Antibody Fv variants against a bacterial low molecular weight protein tyrosine phosphatase family protein

The Fv covered a surface formed by the target's N-terminal loop, a charged helix and loop, and the C-terminal helix. The target was a bacterial protein of the low molecular weight protein tyrosine phosphatase family.

Target sequence: MHGNPINILFVCSRNQWRSPTAERIYRKDDRFNVRSAGVSASARKRVPDRDITWADVIIAMDSSHADRLRPMIRRTLSQVTLHTLDVPDLYQFMDPELVNLLRDRIEGVFT

Starting Fv: VH: EVQLVESGGGLVQPGGSLRLSCAASGFTINFYRMSWVRQAPGKGLEWVSVIRARGQTHYADSVKGRFTISRHNSKNTLYLQMNSLRAEDTAVYYCARDQFALDVWGQGTTVTVSS VL: DIVMTQSPSFLSASVGDRVTITCRASQGLEDDDLAWYQQKPGKAPKLLIYAVRVLQSGVPSRFSGSGSGTEFTLTISSLQPEDFATYYCQQYENLPSQTFGQGTKLEIK

Computed backbone of the complex, before any changes:
């Protein structure tokens, strides 16, 4: 009767702009449960192993984030699917252009 | 084409019942929040009810206990069962999909509650 | 519940004017979950703006949104004849009790 939400982890470098924006715009979307994190040592929230094992899909904001994630995914033995967007580091949190770009790219993953 | 089409409106006496339908196409309703919003003649928009993807339902105080929102997933159809209708329930009833606000609306179906 | 109050309720303006409609929330919207809708006579509402300032696809760039906390604005930078409509704000932060403003009817001279 009810759909099962997809667990999505959004990942960028510092978890300040791109991945927190994705989390904010999708947190009330009943299709998904969402979290965000960063791969940098200086990230606001660094990617914990528990988020990798929790996720059905990891969406990295660009290929450098995905490259950092691949060994972490292997280490956790997770069966998570990794997608890479092409979202440049040009925007601050909730910038309307970033919101539109993220919405366009993320919806493309699930169609 | 994402589309919502309401039906089932009409003239009904006070105390009566009516069931509205909202057929969805171009997306699967059980993955989204779906809402009913009404508009009395010459008045503003009033949120009525929502059903969440996981099946939780919520109602405006003005209709709680009288109206029931539901859906039929294989028919991709949303319903509003309206019981104990009152004159103040007279309105155009819209169904709407809730993704980043109410982004898709039907054309509405008119309910008139009158002796 | 968060009560949304619009001002003005009625506005008359000329083509080319800059128009501003204000929406006030009875409590601050911490996450900026605020939308604007346009409704023309006999038609369903149409989403214009969500998240305070993000334009929905297909909405002309003369429409813009701003604000935070308790006060939000919809601006039409150069009014066009097709902008004759009623405009509603909506908070969707406090689910499930989503609430609309009472509407602002915009008349073009």
């Amino acid at each position: 009767m009810h759909g099962n939400p997809i667990n999505i982890l959004f990942v960028c470098s510092r978890n300040q702009w791109r991945s927190p924006t994705a989390e904010r715009i999708y947190r009330k979307d009943d299709r998904f449960n969402v979290r965000s994190a960063g791969v940098s040592a200086s990230a606001r929230k660094r990617v914990p192993d528990r988020d990798i094992t929790w996720a059905d899909v990891i969406i990295a904001m660009d290929s450098s984030h995905a490259d950092r994630l691949r060994p972490m995914i292997r280490r956790t033995l997770s069966q998570v699917t990794l997608h890479t967007l092409d979202v440049p580091d040009l925007y601050q949190f909730m910038d309307p252009e970033l919101v539109n770009l993220l919405r366009d790219r993320i919806e493309g993953v699930f169609t | 084409e994402v589309q919502l089409v309401e039906s089932g409106g009409g003239l009904v006496q006070p105390g009566g019942s009516l069931r509205l339908s909202c057929a969805a196409s171009g997306f699967t309703i059980n993955f989204y929040r779906m809402s009913w919003v009404r508009q009395a003649p010459g008045k503003g928009l009033e949120w009525v009810s929502v059903i969440r993807a996981r099946g939780q339902t919520h109602y405006a105080d003005s209709v709680k206990g009288r109206f029931t929102i539901s859906r039929h997933n294989s028919k991709n159809t949303l319903y509003l069962q309206m019981n104990s209708l009152r004159a103040e329930d007279t309105a155009v009833y819209y169904c709407a999909r809730d993704q980043f606000a109410l982004d898709v609306w039907g054309q509405g179906t008119t309910v008139t509650v009158s002796s | 519940d968060i009560v949304m109050t619009q001002s003005p309720s009625f506005l008359s303006a000329s083509v080319g004017d800059r128009v501003t409609i204000t929406c006030r929330a009875s409590q601050g919207l911490e996450d900026d979950d605020l939308a604007w809708y346009q409704q023309k006579p006999g038609k369903a509402p149409k989403l214009l703006i969500y998240a305070v300032r993000v334009l929905q696809s297909g909405v002309p760039s003369r429409f813009s949104g701003s604000g935070s906390g308790t006060e939000f604005t919809l601006t039409i930078s150069s009014l066009q004849p097709e902008d004759f409509a009623t405009y509603y704000c909506q908070q969707y932060e406090n689910l499930p009790s989503q609430t609309f403003g009472q509407g602002t009817k915009l008349e073009i001279k």

All structures were modelled, and effects on binding were computed from them rather than measured. Numbering ran sequentially along each chain. Binder residues are marked heavy or light; unmarked residues belong to the target.

(1) The first variant combined heavy p.Asn30Ser with light p.Asp33Glu. Heavy Asn30 had grazed Met1 and Gly3, while light Asp33, in CDR-L1, had formed salt bridges with Arg27 and Lys28. The variant scored below the starting design, which remained the parent. No reliable pose emerged to explain the loss.

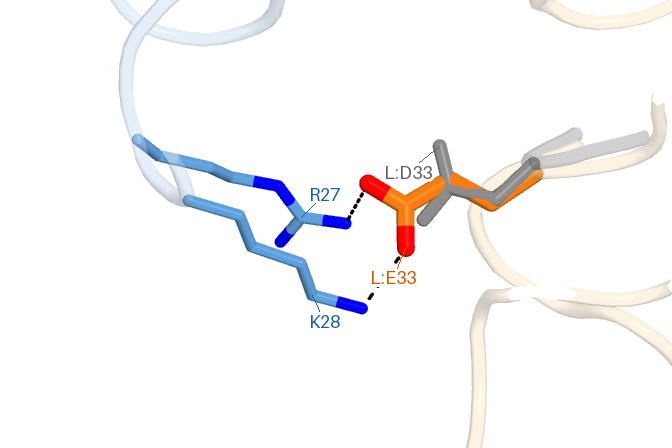
Light p.Asp33Glu beside Arg27 and Lys28, with the old side chain gray, the new one orange and target residues blue. Each close-up shows one of several predicted models, with close polar atoms joined by dashes; the text goes by what most predictions agree on, which may be fewer bonds.

(2) Heavy p.Arg52Lys and p.Ala53Gly, in CDR-H2, accompanied light p.Leu95Phe. Heavy Arg52 had salt-bridged Asp30, heavy Ala53 had lain against it, and light Leu95 had touched Lys28. Computed binding was essentially unchanged, and the parent was kept. In a shifted pose, heavy Lys52 met Asp30 without the bridge and light Phe95 still touched Lys28; new backbone hydrogen bonds from heavy Phe31 may have compensated.

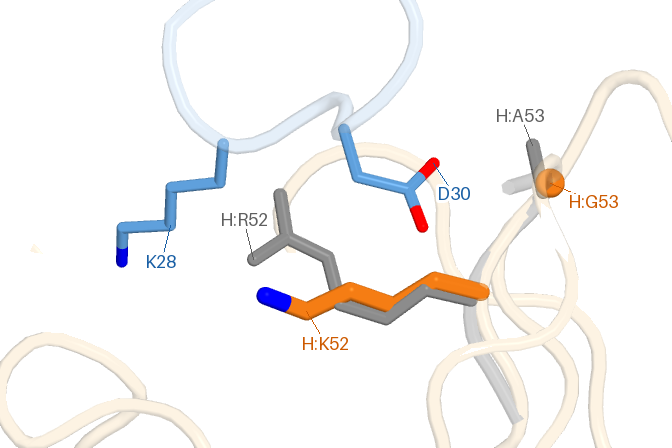
Heavy p.Ala53Gly and p.Arg52Lys near Lys28 and Asp30, with the old binder laid onto the new pose.

(3) Heavy p.Phe100Asp replaced a CDR-H3 ring lying against Tyr26 and Arg103, and light p.Asp31Ser replaced a carboxylate paired with Arg24 and Arg27. Predicted affinity decreased sharply. The pose was uncertain, but losing both nonpolar packing and charge pairing was a plausible cause.

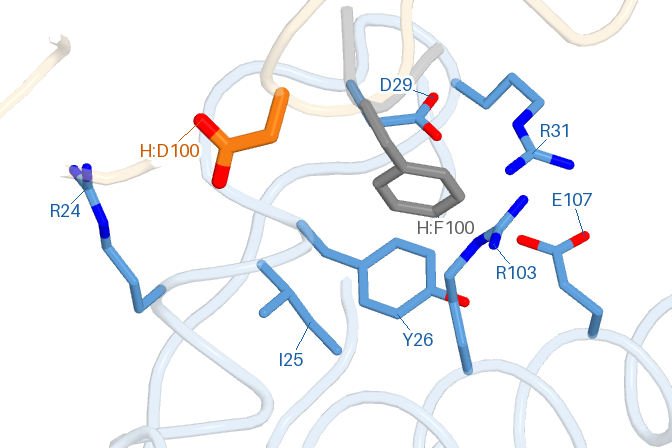
Heavy p.Phe100Asp among Ile25, Tyr26, Asp29 and Arg103.

(4) Heavy p.Gln99Leu and light p.Gln56Asp replaced glutamines hydrogen-bonded to Epitope residues Glu107 and Arg103, respectively. The pair was predicted to boost binding greatly, and this variant became the parent. Heavy Leu99 rested against Glu107 and bonded to Arg103 through its backbone, while light Asp56 salt-bridged Arg103. Heavy Phe31 also reached Phe32 and Phe110, although heavy Arg33 lost contacts. Closer engagement of Arg103 probably helped, but neither substitution was tested alone.

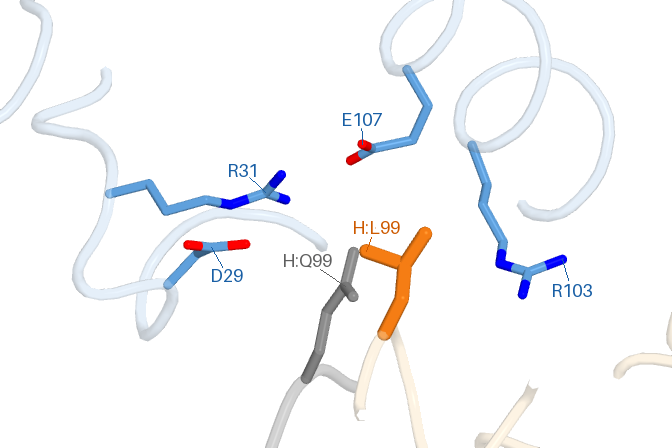
Heavy p.Gln99Leu with Asp29, Arg31, Arg103 and Glu107.

(5) Heavy p.Arg52Met was paired with light p.Leu55Trp. Heavy Arg52 now lay against Asp30 without a salt bridge, and light Leu55 skimmed Asn100. The variant came out ahead in the prediction and was carried forward. Heavy Met52 kept the packing, heavy Ala53 gained a backbone hydrogen bond to Asp30, and light Trp55 only brushed Pro96 and Asn100. The positive charge appeared dispensable, though these small changes did not fully explain the gain.

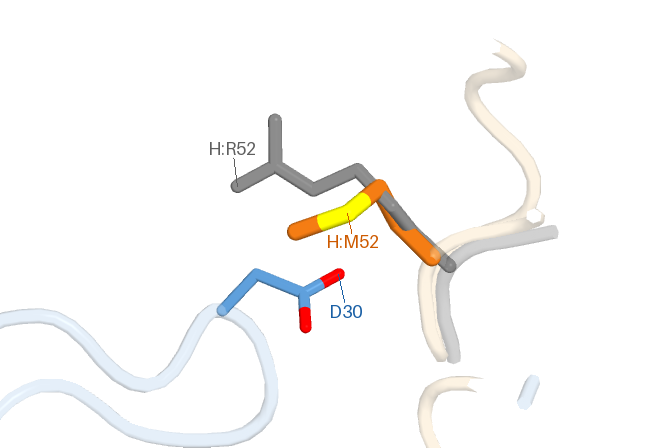
Heavy p.Arg52Met next to Asp30.

(6) Heavy p.Phe100Gln altered a residue contacting Ile25, Tyr26 and Arg103, and light p.Asp31Asn altered one salt-bridged to Lys28. Computed binding went down steeply. Heavy Gln100 retained only Arg103, while light Asn31 hydrogen-bonded to Arg24 and Arg27. Neutral amides may have been poor replacements for a hydrophobic group and a charge.

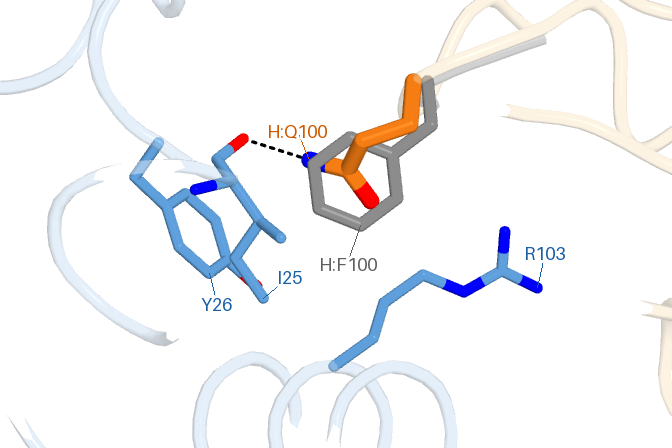
Heavy p.Phe100Gln facing Ile25, Tyr26 and Arg103.

(7) The heavy chain received p.Phe31Leu and p.Met52Ile. Heavy Phe31, in CDR-H1, had nestled among Met1, Arg31, Phe32 and Phe110, and heavy Met52 had touched Asp30. This variant scored far below the parent and could not be placed reliably. Branched side chains might have fitted one or both sites poorly.

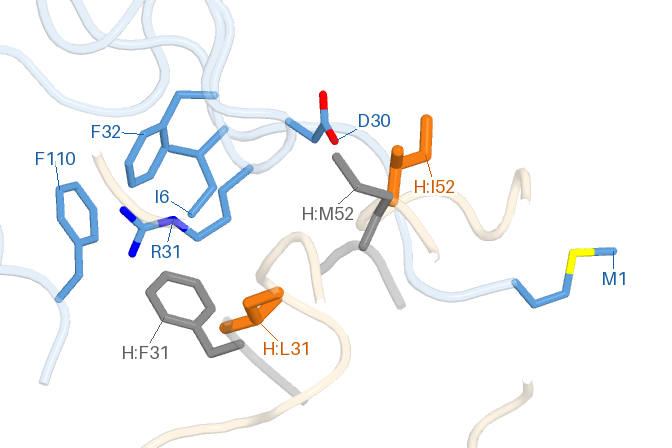
Heavy p.Phe31Leu and p.Met52Ile with Met1, Asp30, Arg31, Phe32 and Phe110.

(8) Heavy p.Phe31Met changed the same ring, while light p.Tyr50Phe changed a framework residue that hydrogen-bonded to Asn100 and leaned on Arg103. Predicted affinity held about level, and the parent stayed. Heavy Met31 contacted Met1 and made a backbone hydrogen bond to Arg31; light Phe50 lay against Val99. Flexible methionine and a retained light-chain ring apparently sufficed, perhaps aided by new hydrogen bonds elsewhere.

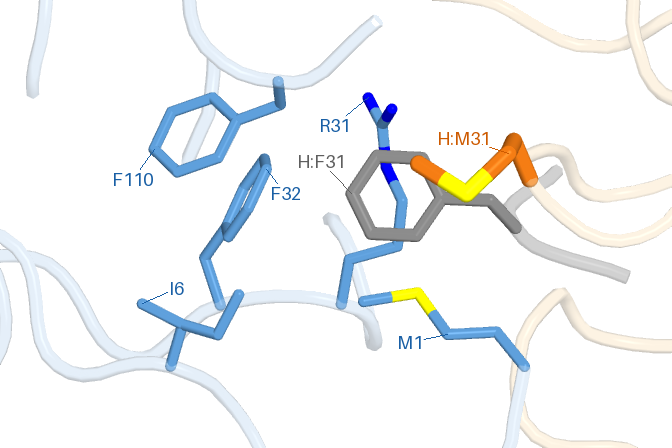
Heavy p.Phe31Met among Met1, Ile6, Arg31, Phe32 and Phe110.

(9) Heavy p.Leu99Glu came with light p.Asp31Tyr and p.Asp33Glu. Heavy Leu99 had packed against Arg103 and Glu107, and both light aspartates had paired with Lys28. The combination was predicted to diminish binding severely. Without a dependable pose, repulsion from Glu107 and disrupted pairing with Lys28 remained conjectures.

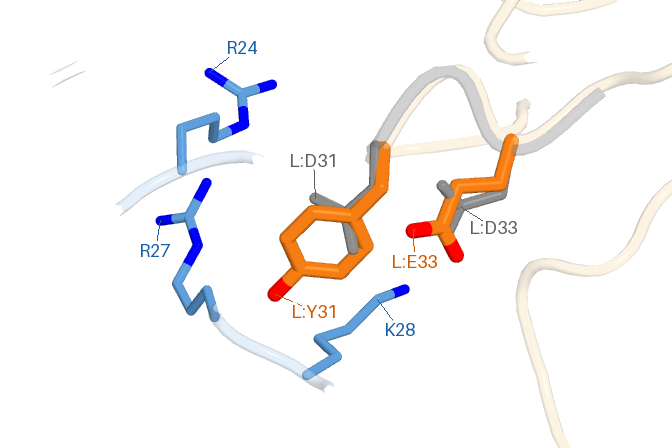
Light p.Asp31Tyr and p.Asp33Glu near Arg24, Arg27 and Lys28, with the variant laid onto the parent's pose.

(10) Heavy p.Phe31Ser removed the ring beside Phe32 and Phe110, while heavy p.Asp103Lys and light p.Asp33Pro replaced salt-bridge partners of Arg103 and Lys28, respectively. The variant came out behind in the prediction. Heavy Ser31 scarcely reached Arg31, light Pro33 made no stable contact, and heavy Lys103 put a positive charge near the target's Arg103. Lost packing and unfavorable electrostatics could both have contributed.

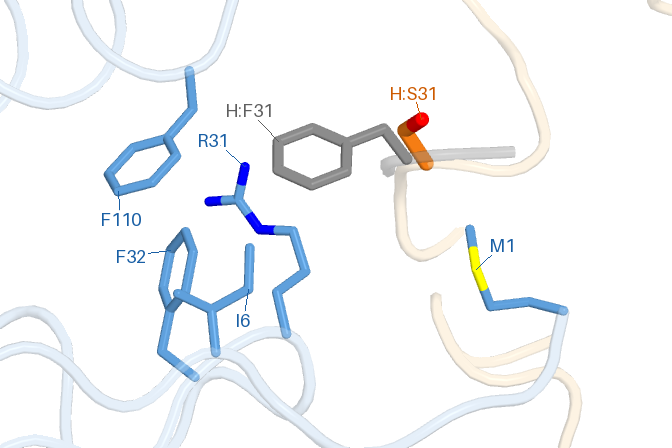
Heavy p.Phe31Ser with Met1, Ile6, Arg31, Phe32 and Phe110.

(11) Heavy p.Arg54Glu was combined with heavy p.Phe100His. Heavy Arg54 had bonded to the Gly3 backbone and touched Pro5 and Asp30; heavy Phe100 had contacted Ile25, Tyr26 and Arg103. Computed binding went down. Heavy Glu54 sat close to Asp30, suggesting repulsion. Heavy His100 exchanged its Arg103 packing for a hydrogen bond to Asp29.

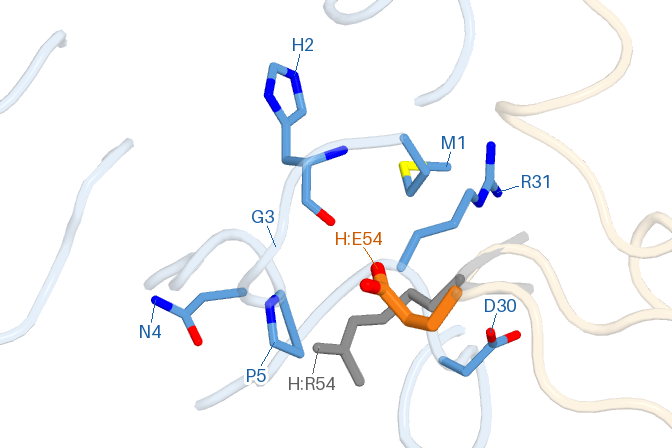
Heavy p.Arg54Glu beside Gly3, Pro5 and Asp30.

(12) Heavy p.Arg54Phe replaced the same Gly3-bonded arginine, and light p.Tyr50Gln replaced the ring contacting Asn100 and Arg103. A large decrease in predicted affinity followed. Heavy Phe54 spread over the N-terminal loop and Arg31 without the former hydrogen bonds, while light Gln50 hardly reached Arg103. The added packing apparently could not offset these losses.

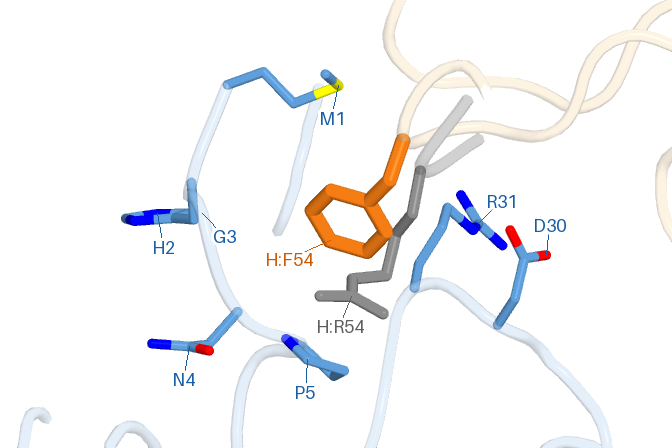
Heavy p.Arg54Phe with Met1, Gly3, Asn4, Pro5 and Arg31.

(13) Heavy p.Phe31Leu, at the site beside Phe32 and Phe110, was joined by light p.Val54Ile, whose valine had touched Pro96, Val99 and Asn100. The variant scored far below the parent. Heavy Leu31 made only a backbone hydrogen bond to Arg31, and nearby backbone bonds to Met1 disappeared. Light Ile54 contacted Met94, Pro96 and Val99. Both variants carrying heavy Leu31 thus fared badly, which implicated that residue without isolating it.

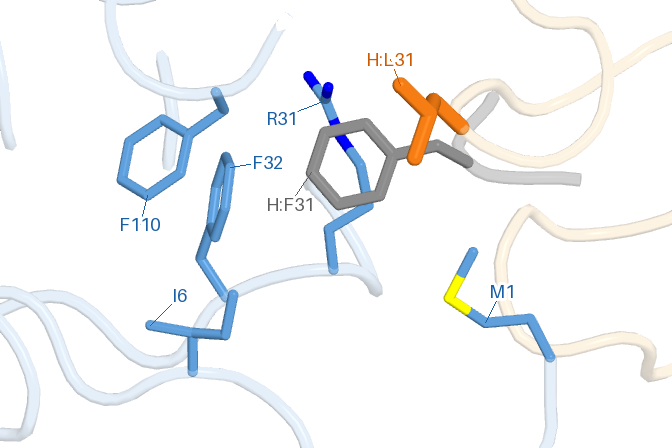
Heavy p.Phe31Leu among Met1, Ile6, Arg31, Phe32 and Phe110.

(14) Heavy p.Leu99Tyr enlarged the residue against Arg103 and Glu107, and light p.Val54Lys put a charge where valine had met Pro96, Val99 and Asn100. Computed binding went down greatly. No trustworthy pose was obtained; crowding at the first site or charge on a largely nonpolar patch at the second might have been responsible.

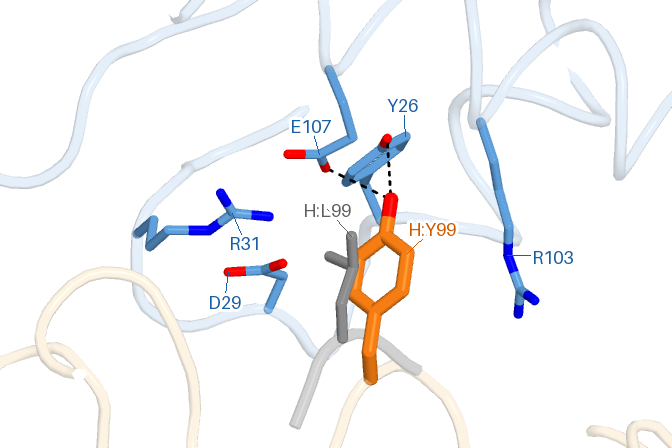
Heavy p.Leu99Tyr near Tyr26, Arg103 and Glu107.

(15) Heavy p.Met52Val and light p.Arg53Thr shortened side chains resting on Asp30 and Pro96, respectively. The variant scored on a par with the parent, which was retained. Heavy Val52 still met Asp30, whereas light Thr53 only grazed Pro96. Neither long side chain seemed essential, and branching at heavy 52 appeared tolerable.

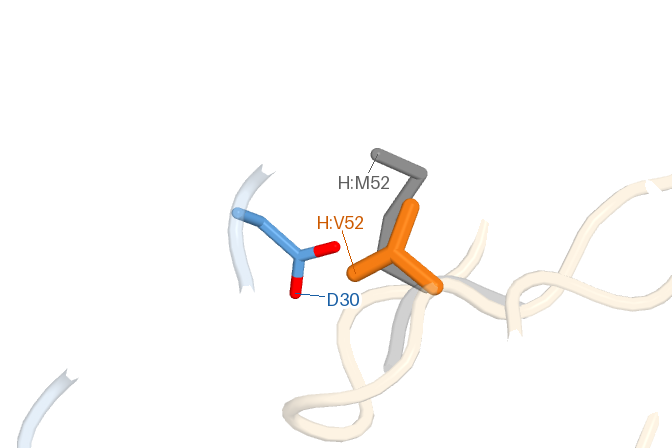
Heavy p.Met52Val next to Asp30.

(16) Heavy p.Tyr32His and p.Phe100Ile were combined with light p.Ala51Ile. Heavy Tyr32 had made only glancing contacts, heavy Phe100 had touched Ile25, Tyr26 and Arg103, and light Ala51 had lacked a stable partner. Predicted affinity increased, making this variant the parent. Heavy His32 remained peripheral and heavy Ile100 kept only Arg103, but light Ile51 reached Met94 and light Asp33 gained a salt bridge to Arg24. These additions may have outweighed the lost ring contacts.

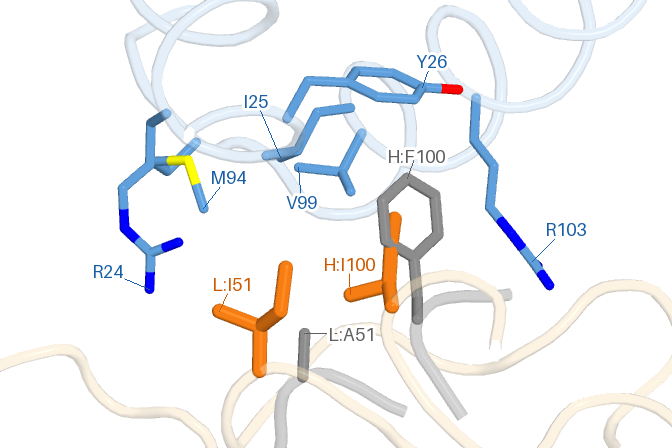
Heavy p.Phe100Ile and light p.Ala51Ile with Ile25, Tyr26, Met94 and Arg103.

(17) Heavy p.Met52Asn changed the residue against Asp30, and light p.Tyr50Thr removed a ring that lay on Val99 and Arg103 and bonded to Asn100. The pair was predicted to diminish binding. Heavy Asn52 still touched Asp30, but neighboring hydrogen bonds to Met1, Gly3 and Asp30 were lost, and light Thr50 had no persistent contact. Either change could have accounted for the decline.

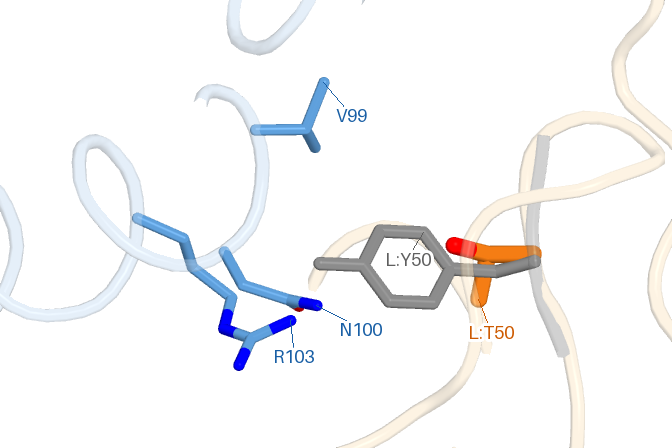
Light p.Tyr50Thr facing Val99, Asn100 and Arg103.

Variant 16 was the best overall, with a confidently modelled interface and predicted binding far above that of the starting design. It carried heavy p.Tyr32His, p.Arg52Met, p.Gln99Leu and p.Phe100Ile, with light p.Ala51Ile, p.Leu55Trp and p.Gln56Asp.

Final Fv: VH: EVQLVESGGGLVQPGGSLRLSCAASGFTINFHRMSWVRQAPGKGLEWVSVIMARGQTHYADSVKGRFTISRHNSKNTLYLQMNSLRAEDTAVYYCARDLIALDVWGQGTTVTVSS VL: DIVMTQSPSFLSASVGDRVTITCRASQGLEDDDLAWYQQKPGKAPKLLIYIVRVWDSGVPSRFSGSGSGTEFTLTISSLQPEDFATYYCQQYENLPSQTFGQGTKLEIK

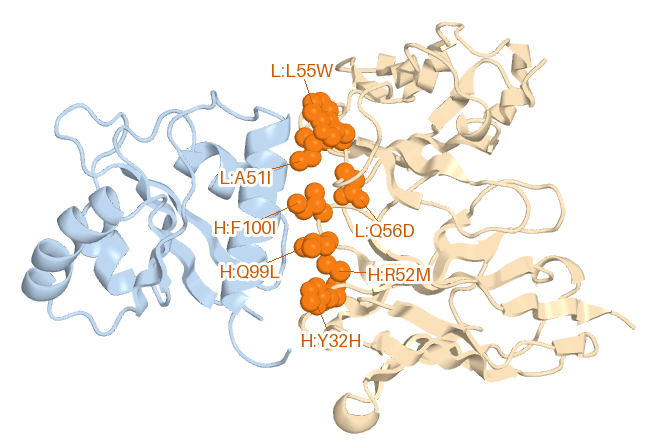
The whole final complex, with the target pale blue, the binder pale orange and side chains that differ from the start as orange spheres.

Because substitutions always came in groups, preferences at single positions remained inferences. The predictions favored surrounding the target's Arg103 with leucine at heavy 99, a hydrophobic residue at heavy 100, an aromatic ring at light 50 and aspartate at light 56. They favored aspartates at light 31 and 33 opposite Arg24, Arg27 and Lys28, and nonpolar residues at light 51 and 54 over Met94, Pro96 and Val99. Near the N-terminus, they favored phenylalanine at heavy 31, with methionine tolerated, and arginine at heavy 54; heavy 52 needed no charge.

The changes to avoid were those seen in lower-scoring variants: like charges beside Asp30 or Arg103, polar residues at heavy 100, leucine or serine at heavy 31, glutamate or tyrosine at heavy 99, lysine or isoleucine at light 54, and loss of the light 50 ring or the aspartates at light 31 and 33.